Minibinder design against an ImmA/IrrE family metallo-endopeptidase

The binder covered a strand-and-loop surface of an ImmA/IrrE family metallo-endopeptidase from Eubacteriales, where exposed hydrophobic side chains lay beside acidic ones. All structures and binding outcomes here were computed, and none was tested by experiment.

Target sequence: MSKYEDLICEYEDTLDIEEHSMLHEGLYGDDTIWIKKGLTEQRKACILAEELGHYETSVGNILDLNELNNAKQERAARLWAYNKLIPLEHIKEACRNGCTDIYEIAEYLDIDEAFLRESIICYESKYGDIWQEEKQQAFADALLNCTRNADIDILE

Starting binder sequence: QSEEELLAMLRRSLARGKSRPFSAGGERVIFVPLSESPERVEAKMEEFARSVFEEDEEEEEEQ

In silico complex, binder last:
Amino acid sequence: MSKYEDLICEYEDTLDIEEHSMLHEGLYGDDTIWIKKGLTEQRKACILAEELGHYETSVGNILDLNELNNAKQERAARLWAYNKLIPLEHIKEACRNGCTDIYEIAEYLDIDEAFLRESIICYESKYGDIWQEEKQQAFADALLNCTRNADIDILE
Amino acid sequence: QSEEELLAMLRRSLARGKSRPFSAGGERVIFVPLSESPERVEAKMEEFARSVFEEDEEEEEEQ
């Protein structure tokens, strides 16, 4: 099942999740989530996870409408979504399995590339240098490829 | 149609007395019955619902 279908199954008894022809990619309010029709399955999963992040991290009544509080709430919702769909360990697993750029990682994880980029930025900001082991593996792989076949474009 | 469904949802939320935010396109709005006249709150709900389905257009200025 896709990540989108998995999230739907998990939350269908808790929230009303619907798809609509609309301008914005997602809407959340009154225990209801709307997702824009026509998005890829990968994009829908990311949008749904972000809206679920608002649900999960907005414990209790939201009475403080100051812009600073809204910014903190937005960051919490997005972090929740990153951890839900692409935990840092899954990104590291993609690298250990031979992914060498963000496009390959996104394909391996079956995730929207923009969402992946944002998650990596967030994880690096939160945890610092998260790529130590993976950098060592990429270096070893580059050396092996250089000795094995110099005529093949390995970055295609 | 979906815009009418959204308006109905907004009206029910307001009638329940729950001043919970709605979020669309990365923007958050809240409709509070005591902060403004009923007519102005209704107009804001209609504008929000419209914005979910229509691209931003230049404001039409009236004389």

At the start, the binder's first strand paired with the backbone of target Y28. Its first helix lay against target L27, D30 and W34, and its second against target M22, L27 and W34. Mutation positions always refer to the binder.

Trial 1. L to F at position 6, G to Q at position 25 and I to F at position 30 together reduced predicted binding. The variant could not be placed reliably. Binder L6 had rested on target L27 and W34, I30 on target L65, and G25 had grazed the target. All three residues grew, so crowding was a possible cause.

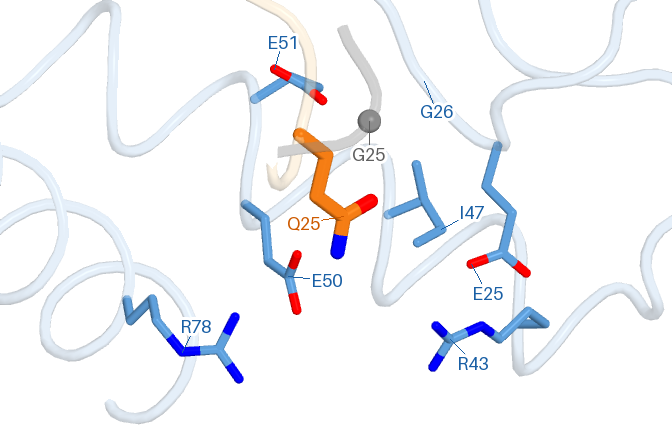
G to Q at position 25, overlaid on the earlier pose near target E25, G26 and E51, with the old residue gray, the new orange and the target's residues blue. The close-ups each come from a single predicted structure, whose polar contacts are dashed; some don't hold up in repeat predictions, and the text doesn't count them.

Trial 2. With A to F at position 24, E to L at position 54 and E to I at position 55, the design ranked far lower. Its pose was uncertain. The small strand residue A24 had fitted against target H24 and L27, perhaps leaving no room for a ring, though the two loop mutations near target L23 could also have contributed.

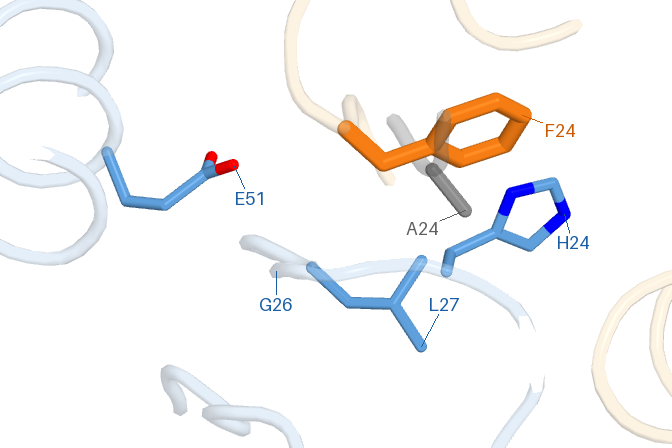
A to F at position 24, with target H24, G26 and L27.

Trial 3. F to W at position 22 was predicted to strengthen binding greatly. This first-strand residue kept its packing on target G29 and D30 and now reached L27, while binder S13 gained a hydrogen bond to target D30. The broader ring probably covered more hydrophobic surface. The mutation was carried forward.

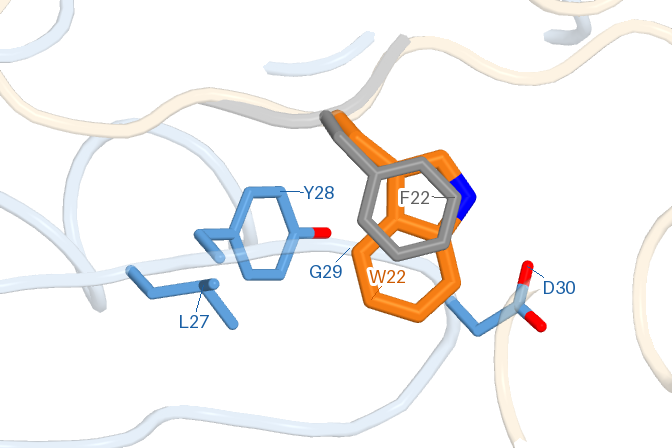
F to W at position 22, with target L27, G29 and D30.

Trial 4. W to K at position 22 made predicted affinity much lower. No dependable pose remained. Although lysine might seem a partner for target D30, its flexible, charged chain presumably could not replace a flat ring lying across target L27 and G29.

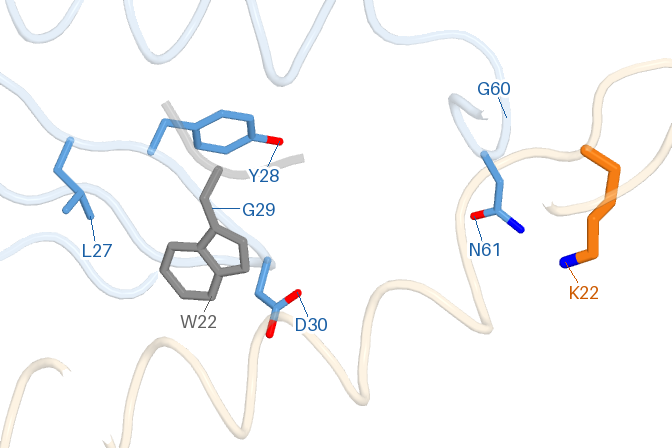
W to K at position 22, overlaid on the earlier pose near target L27, G29 and D30.

Trial 5. S to D at position 51 was inferior by the score. This second-helix residue kept its backbone hydrogen bond to target H24, so the contacts did not explain the loss. Aspartate's charge or weak helix preference may have mattered.

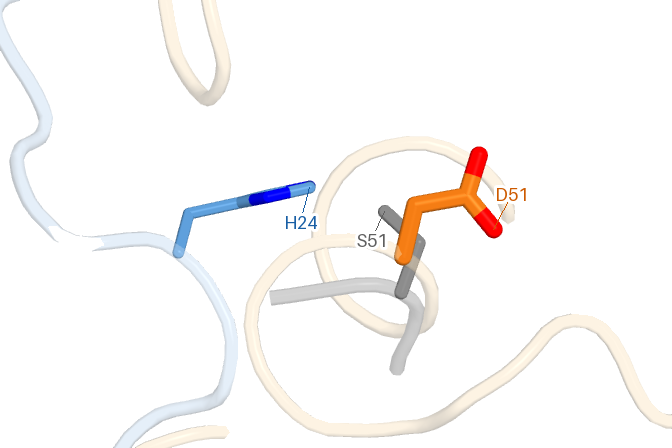
S to D at position 51, with target H24.

Trial 6. G to N at position 25 was predicted to weaken binding. Where the loop glycine had only brushed the target, asparagine packed on target H24 and hydrogen-bonded with E25, G26 and E51. However, binder A24 lost its packing on target L27, suggesting that the new polar contacts came at the cost of the neighbouring fit.

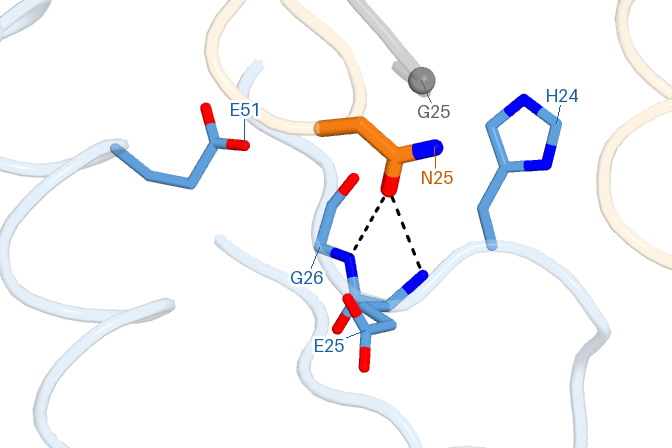
G to N at position 25, with target H24, E25, G26 and E51.

Trial 7. M to Q at position 9, R to H at position 20, S to A at position 51 and V to L at position 52 sharply reduced predicted binding. The complex could not be modelled with confidence. Binder M9 had packed on target T32 and W34, and V52 on target M22 and L27. Added polarity at the first site or bulk at the second may have hurt, but neither was isolated.

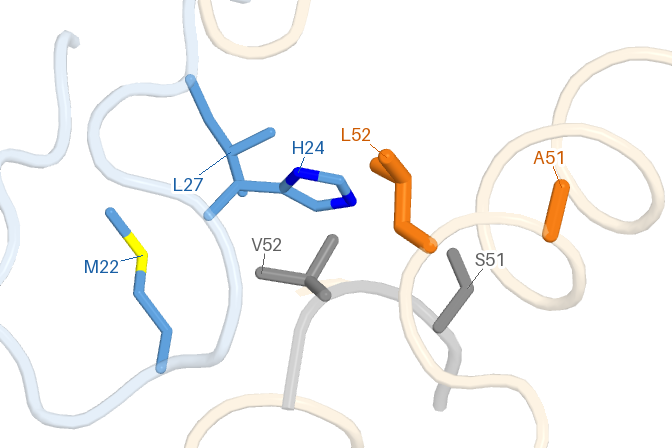
V to L at position 52 and S to A at position 51, with target M22, H24 and L27.

Trial 8. F to L at position 48 ranked far lower. The second-helix ring had packed on target L27, and with leucine the binder had no reliable placement. Hydrophobicity alone seemed insufficient, so the ring's size or shape probably mattered.

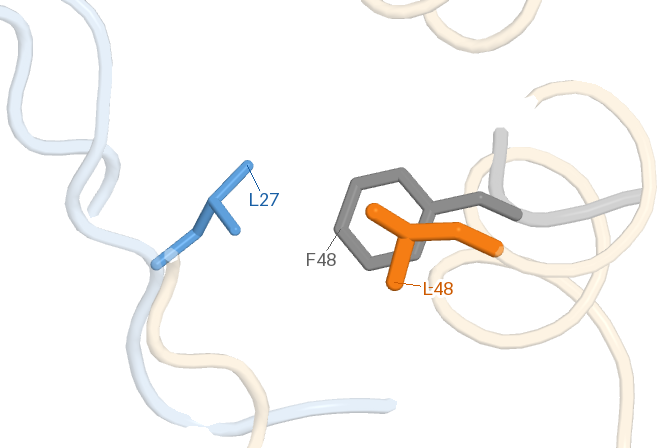
F to L at position 48, with target L27.

Trial 9. L to A at position 14, S to R at position 23 and I to V at position 30 improved predicted binding. Binder R23 preserved the backbone pairing with target Y28, hydrogen-bonded to target H54 and Q73, and formed a salt bridge with E74. Position 14 had no lasting target contact, and V30 loosened the packing on target L65. Arginine's long, positive side chain was the likeliest contributor, although it was not tried alone. All three were kept.

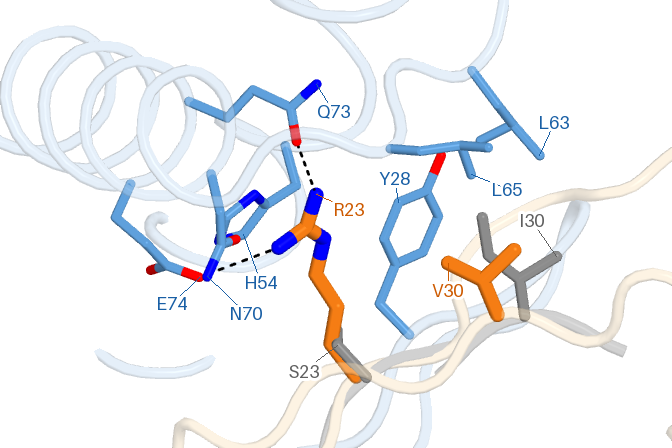
S to R at position 23 and I to V at position 30, with target Y28, H54, L65, Q73 and E74.

Trial 10. For M to L at position 9, W to F at position 22 and E to L at position 60, predicted affinity was lower. Binder F22 no longer reached target L27, L9 lost target W34, and S13 lost its hydrogen bond to target D30. Position 60 stayed off the interface. The result agreed with trial 3, without isolating the ring's share.

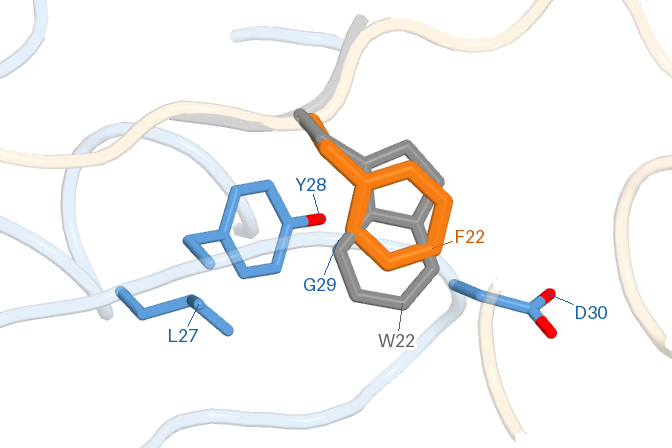
W to F at position 22, with target L27, G29 and D30.

Trial 11. S to A at position 19 left predicted binding essentially unchanged. The loop serine had packed on target L63, whereas alanine only skimmed target N61. That contact appeared to count for little, and the mutation was not adopted.

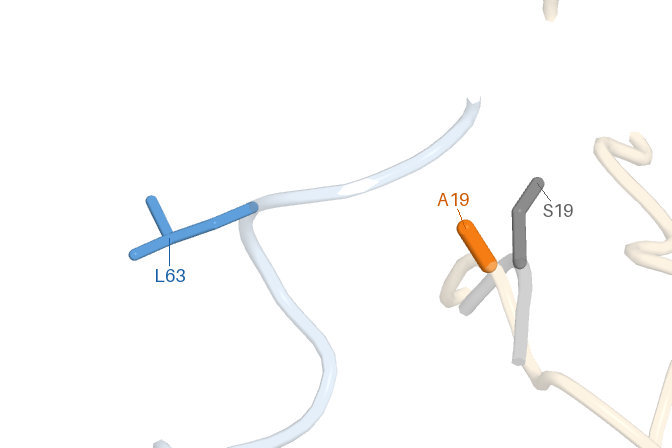
S to A at position 19, with target L63.

Trial 12. W to Y at position 22, F to V at position 48, S to A at position 51 and F to E at position 53 proved far inferior by the score. No convincing pose emerged. Binder W22 and F48 had both covered target L27, and F53 had lain on target S21, M22 and W34. Disturbing three aromatic contacts at once probably cost too much packing.

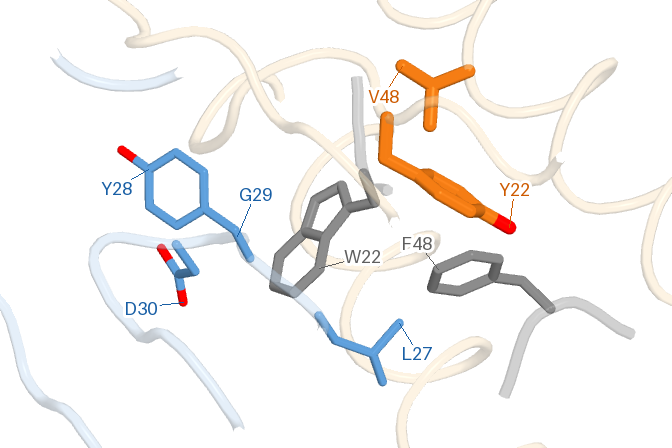
W to Y at position 22 and F to V at position 48, with target L27, G29 and D30.

Trial 13. L to A at position 6, R to H at position 20, R to W at position 23 and E to Q at position 54 were predicted to weaken binding severely. The binding mode was unresolved. Alanine offered less to target L27 and W34, and tryptophan could not reproduce binder R23's salt bridge with target E74. Either might have contributed, while the other two positions had made only glancing contact.

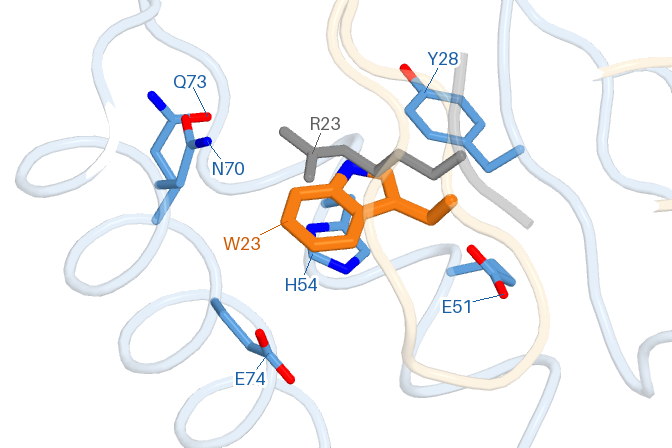
R to W at position 23, with target H54, Q73 and E74.

Trial 14. Q to S at position 1, M to L at position 9, P to L at position 21 and E to A at position 47 ranked higher. Binder L9 kept target W34 but gave up T32, which binder W22 picked up. On the strand, L21 extended lightly toward target L63 and Q73, while positions 1 and 47 stayed clear of the target. Packing may have improved overall, but no single mutation could be credited. All four entered the best design so far.

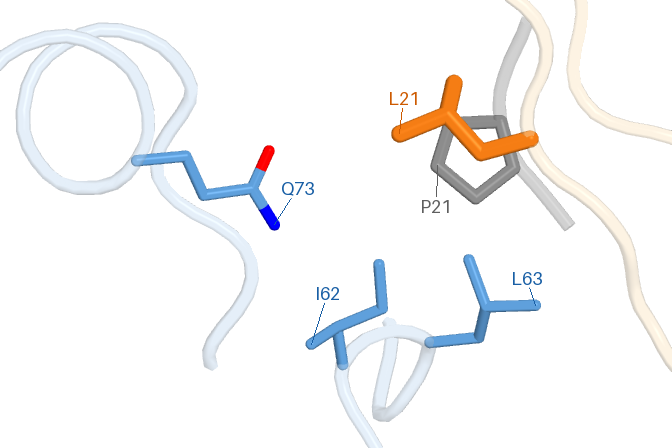
P to L at position 21, with target I62, L63 and Q73.

Trial 15. With M to I at position 45, predicted affinity was higher. Neither second-helix side chain made steady target contact. Binder F48 lost its packing on target L27, and binder G25 a backbone hydrogen bond to target G26. The contacts did not explain the gain, which may have arisen within the binder's fold. The mutation was retained.

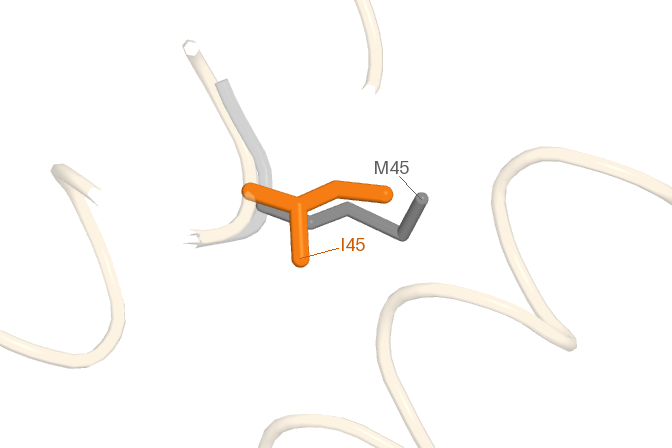
M to I at position 45, with no target residue close enough to draw.

Trial 16. R to T at position 16, V to S at position 32 and S to L at position 51 ranked about level with the best design so far. Binder R16's salt bridge to target D30 disappeared, while L51 kept the backbone bond to target H24. The bridge was either dispensable or offset by gains such as binder R23 packing on target Y28. None was kept.

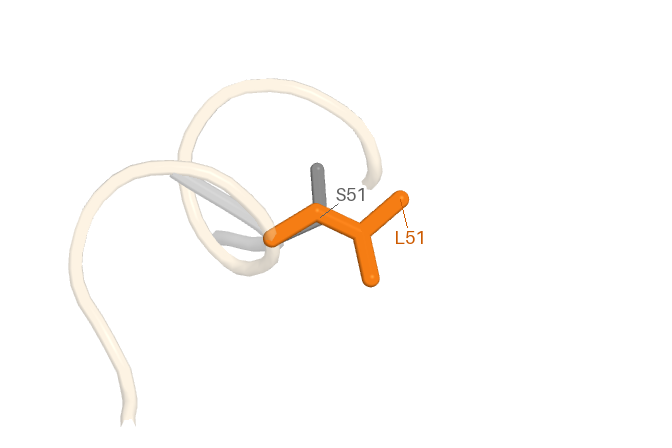
S to L at position 51, with no target residue close enough to draw.

Trial 17. After F to L at position 53, predicted binding was effectively unchanged. Both side chains packed on target M22, and binder F48 regained its packing on target L27. A hydrophobic residue seemed sufficient at this second-helix site, but phenylalanine stayed.

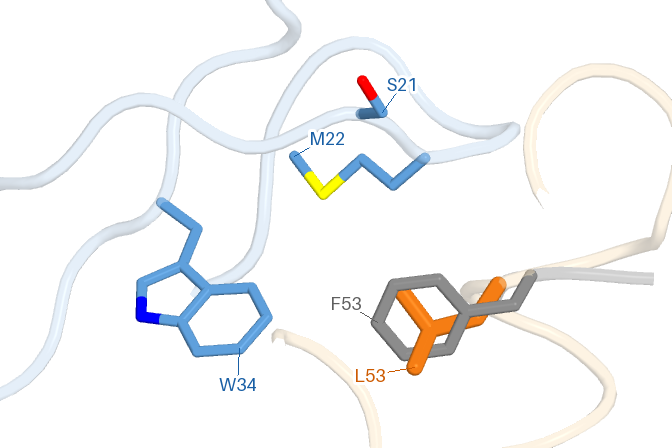
F to L at position 53, with target S21, M22 and W34.

Trial 18. F to M at position 48 reduced predicted binding. The ring had by now only grazed target L27, and methionine made no steady contact. Together with trial 8, this suggested that the ring might support the binder's own packing as well as touch the target.

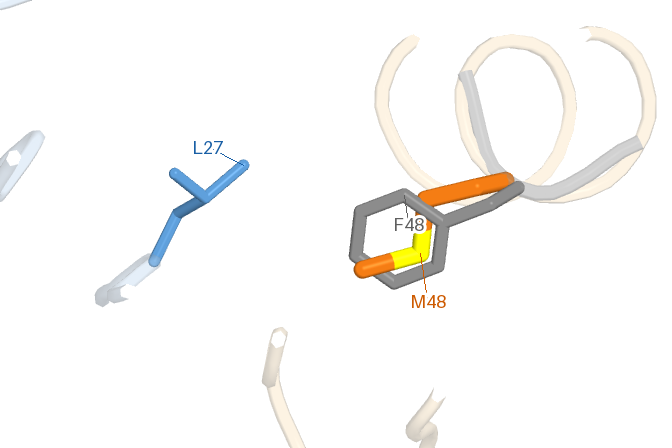
F to M at position 48, with target L27.

Trial 19. E to K at position 5, S to L at position 19 and R to E at position 20 ranked lower. Binder K5 turned a like-charge approach to target E18 into a salt bridge, but position 20 lost its bridge to target D30. Binder W22 also lost target T32, and binder A24 lost target L27. These losses may have outweighed any benefit from lysine.

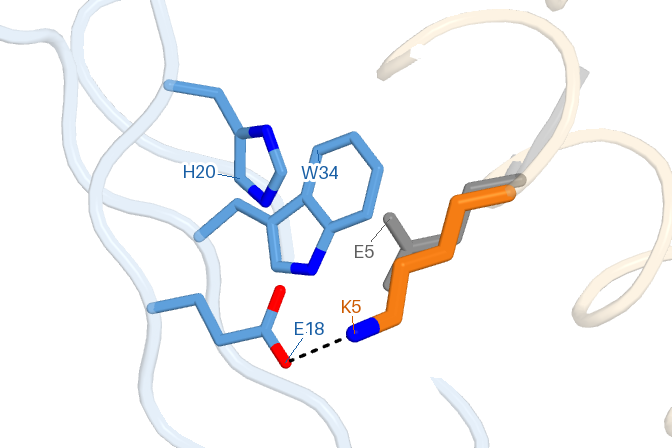
E to K at position 5, with target E18, H20 and W34.

The best design overall came from trial 15 and included the mutations from trials 3, 9 and 14. It ranked far above the start, with a confidently predicted interface.

Final binder sequence: SSEEELLALLRRSAARGKSRLWRAGGERVVFVPLSESPERVEAKIEAFARSVFEEDEEEEEEQ

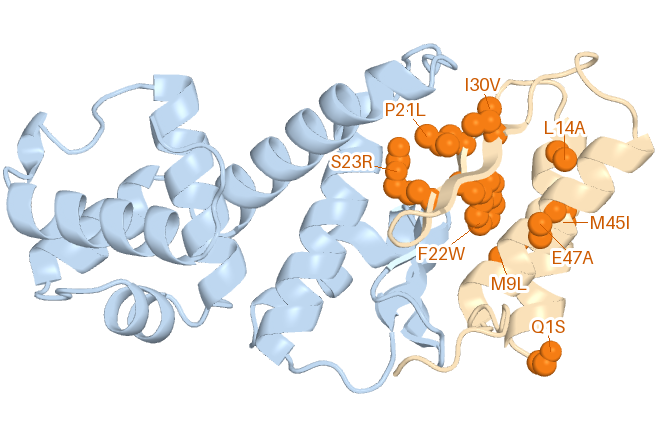
The final complex, with the target pale blue, the binder pale orange and side chains that differ from the start as orange spheres.

For this target, the predictions favored a binder strand paired with target Y28 and flanked by hydrophobic packing. The clearest preferences were tryptophan at position 22, spanning target L27, G29, D30 and T32, and phenylalanine at position 48. Less directly, they favored arginine at position 23, facing target H54, Q73 and E74, and small residues at positions 24 and 25. Binder L6, L9 and V52 covered the hydrophobic patch of target M22, L27 and W34, while S13, R16 and R20 gave target D30 polar and positive partners. Isoleucine was preferred to methionine at position 45, and position 53 accepted leucine or phenylalanine. The predictions argued against lysine at position 22, leucine or methionine at 48, aspartate at 51 and asparagine at 25, and against adding polar contacts at the expense of packing on target L27.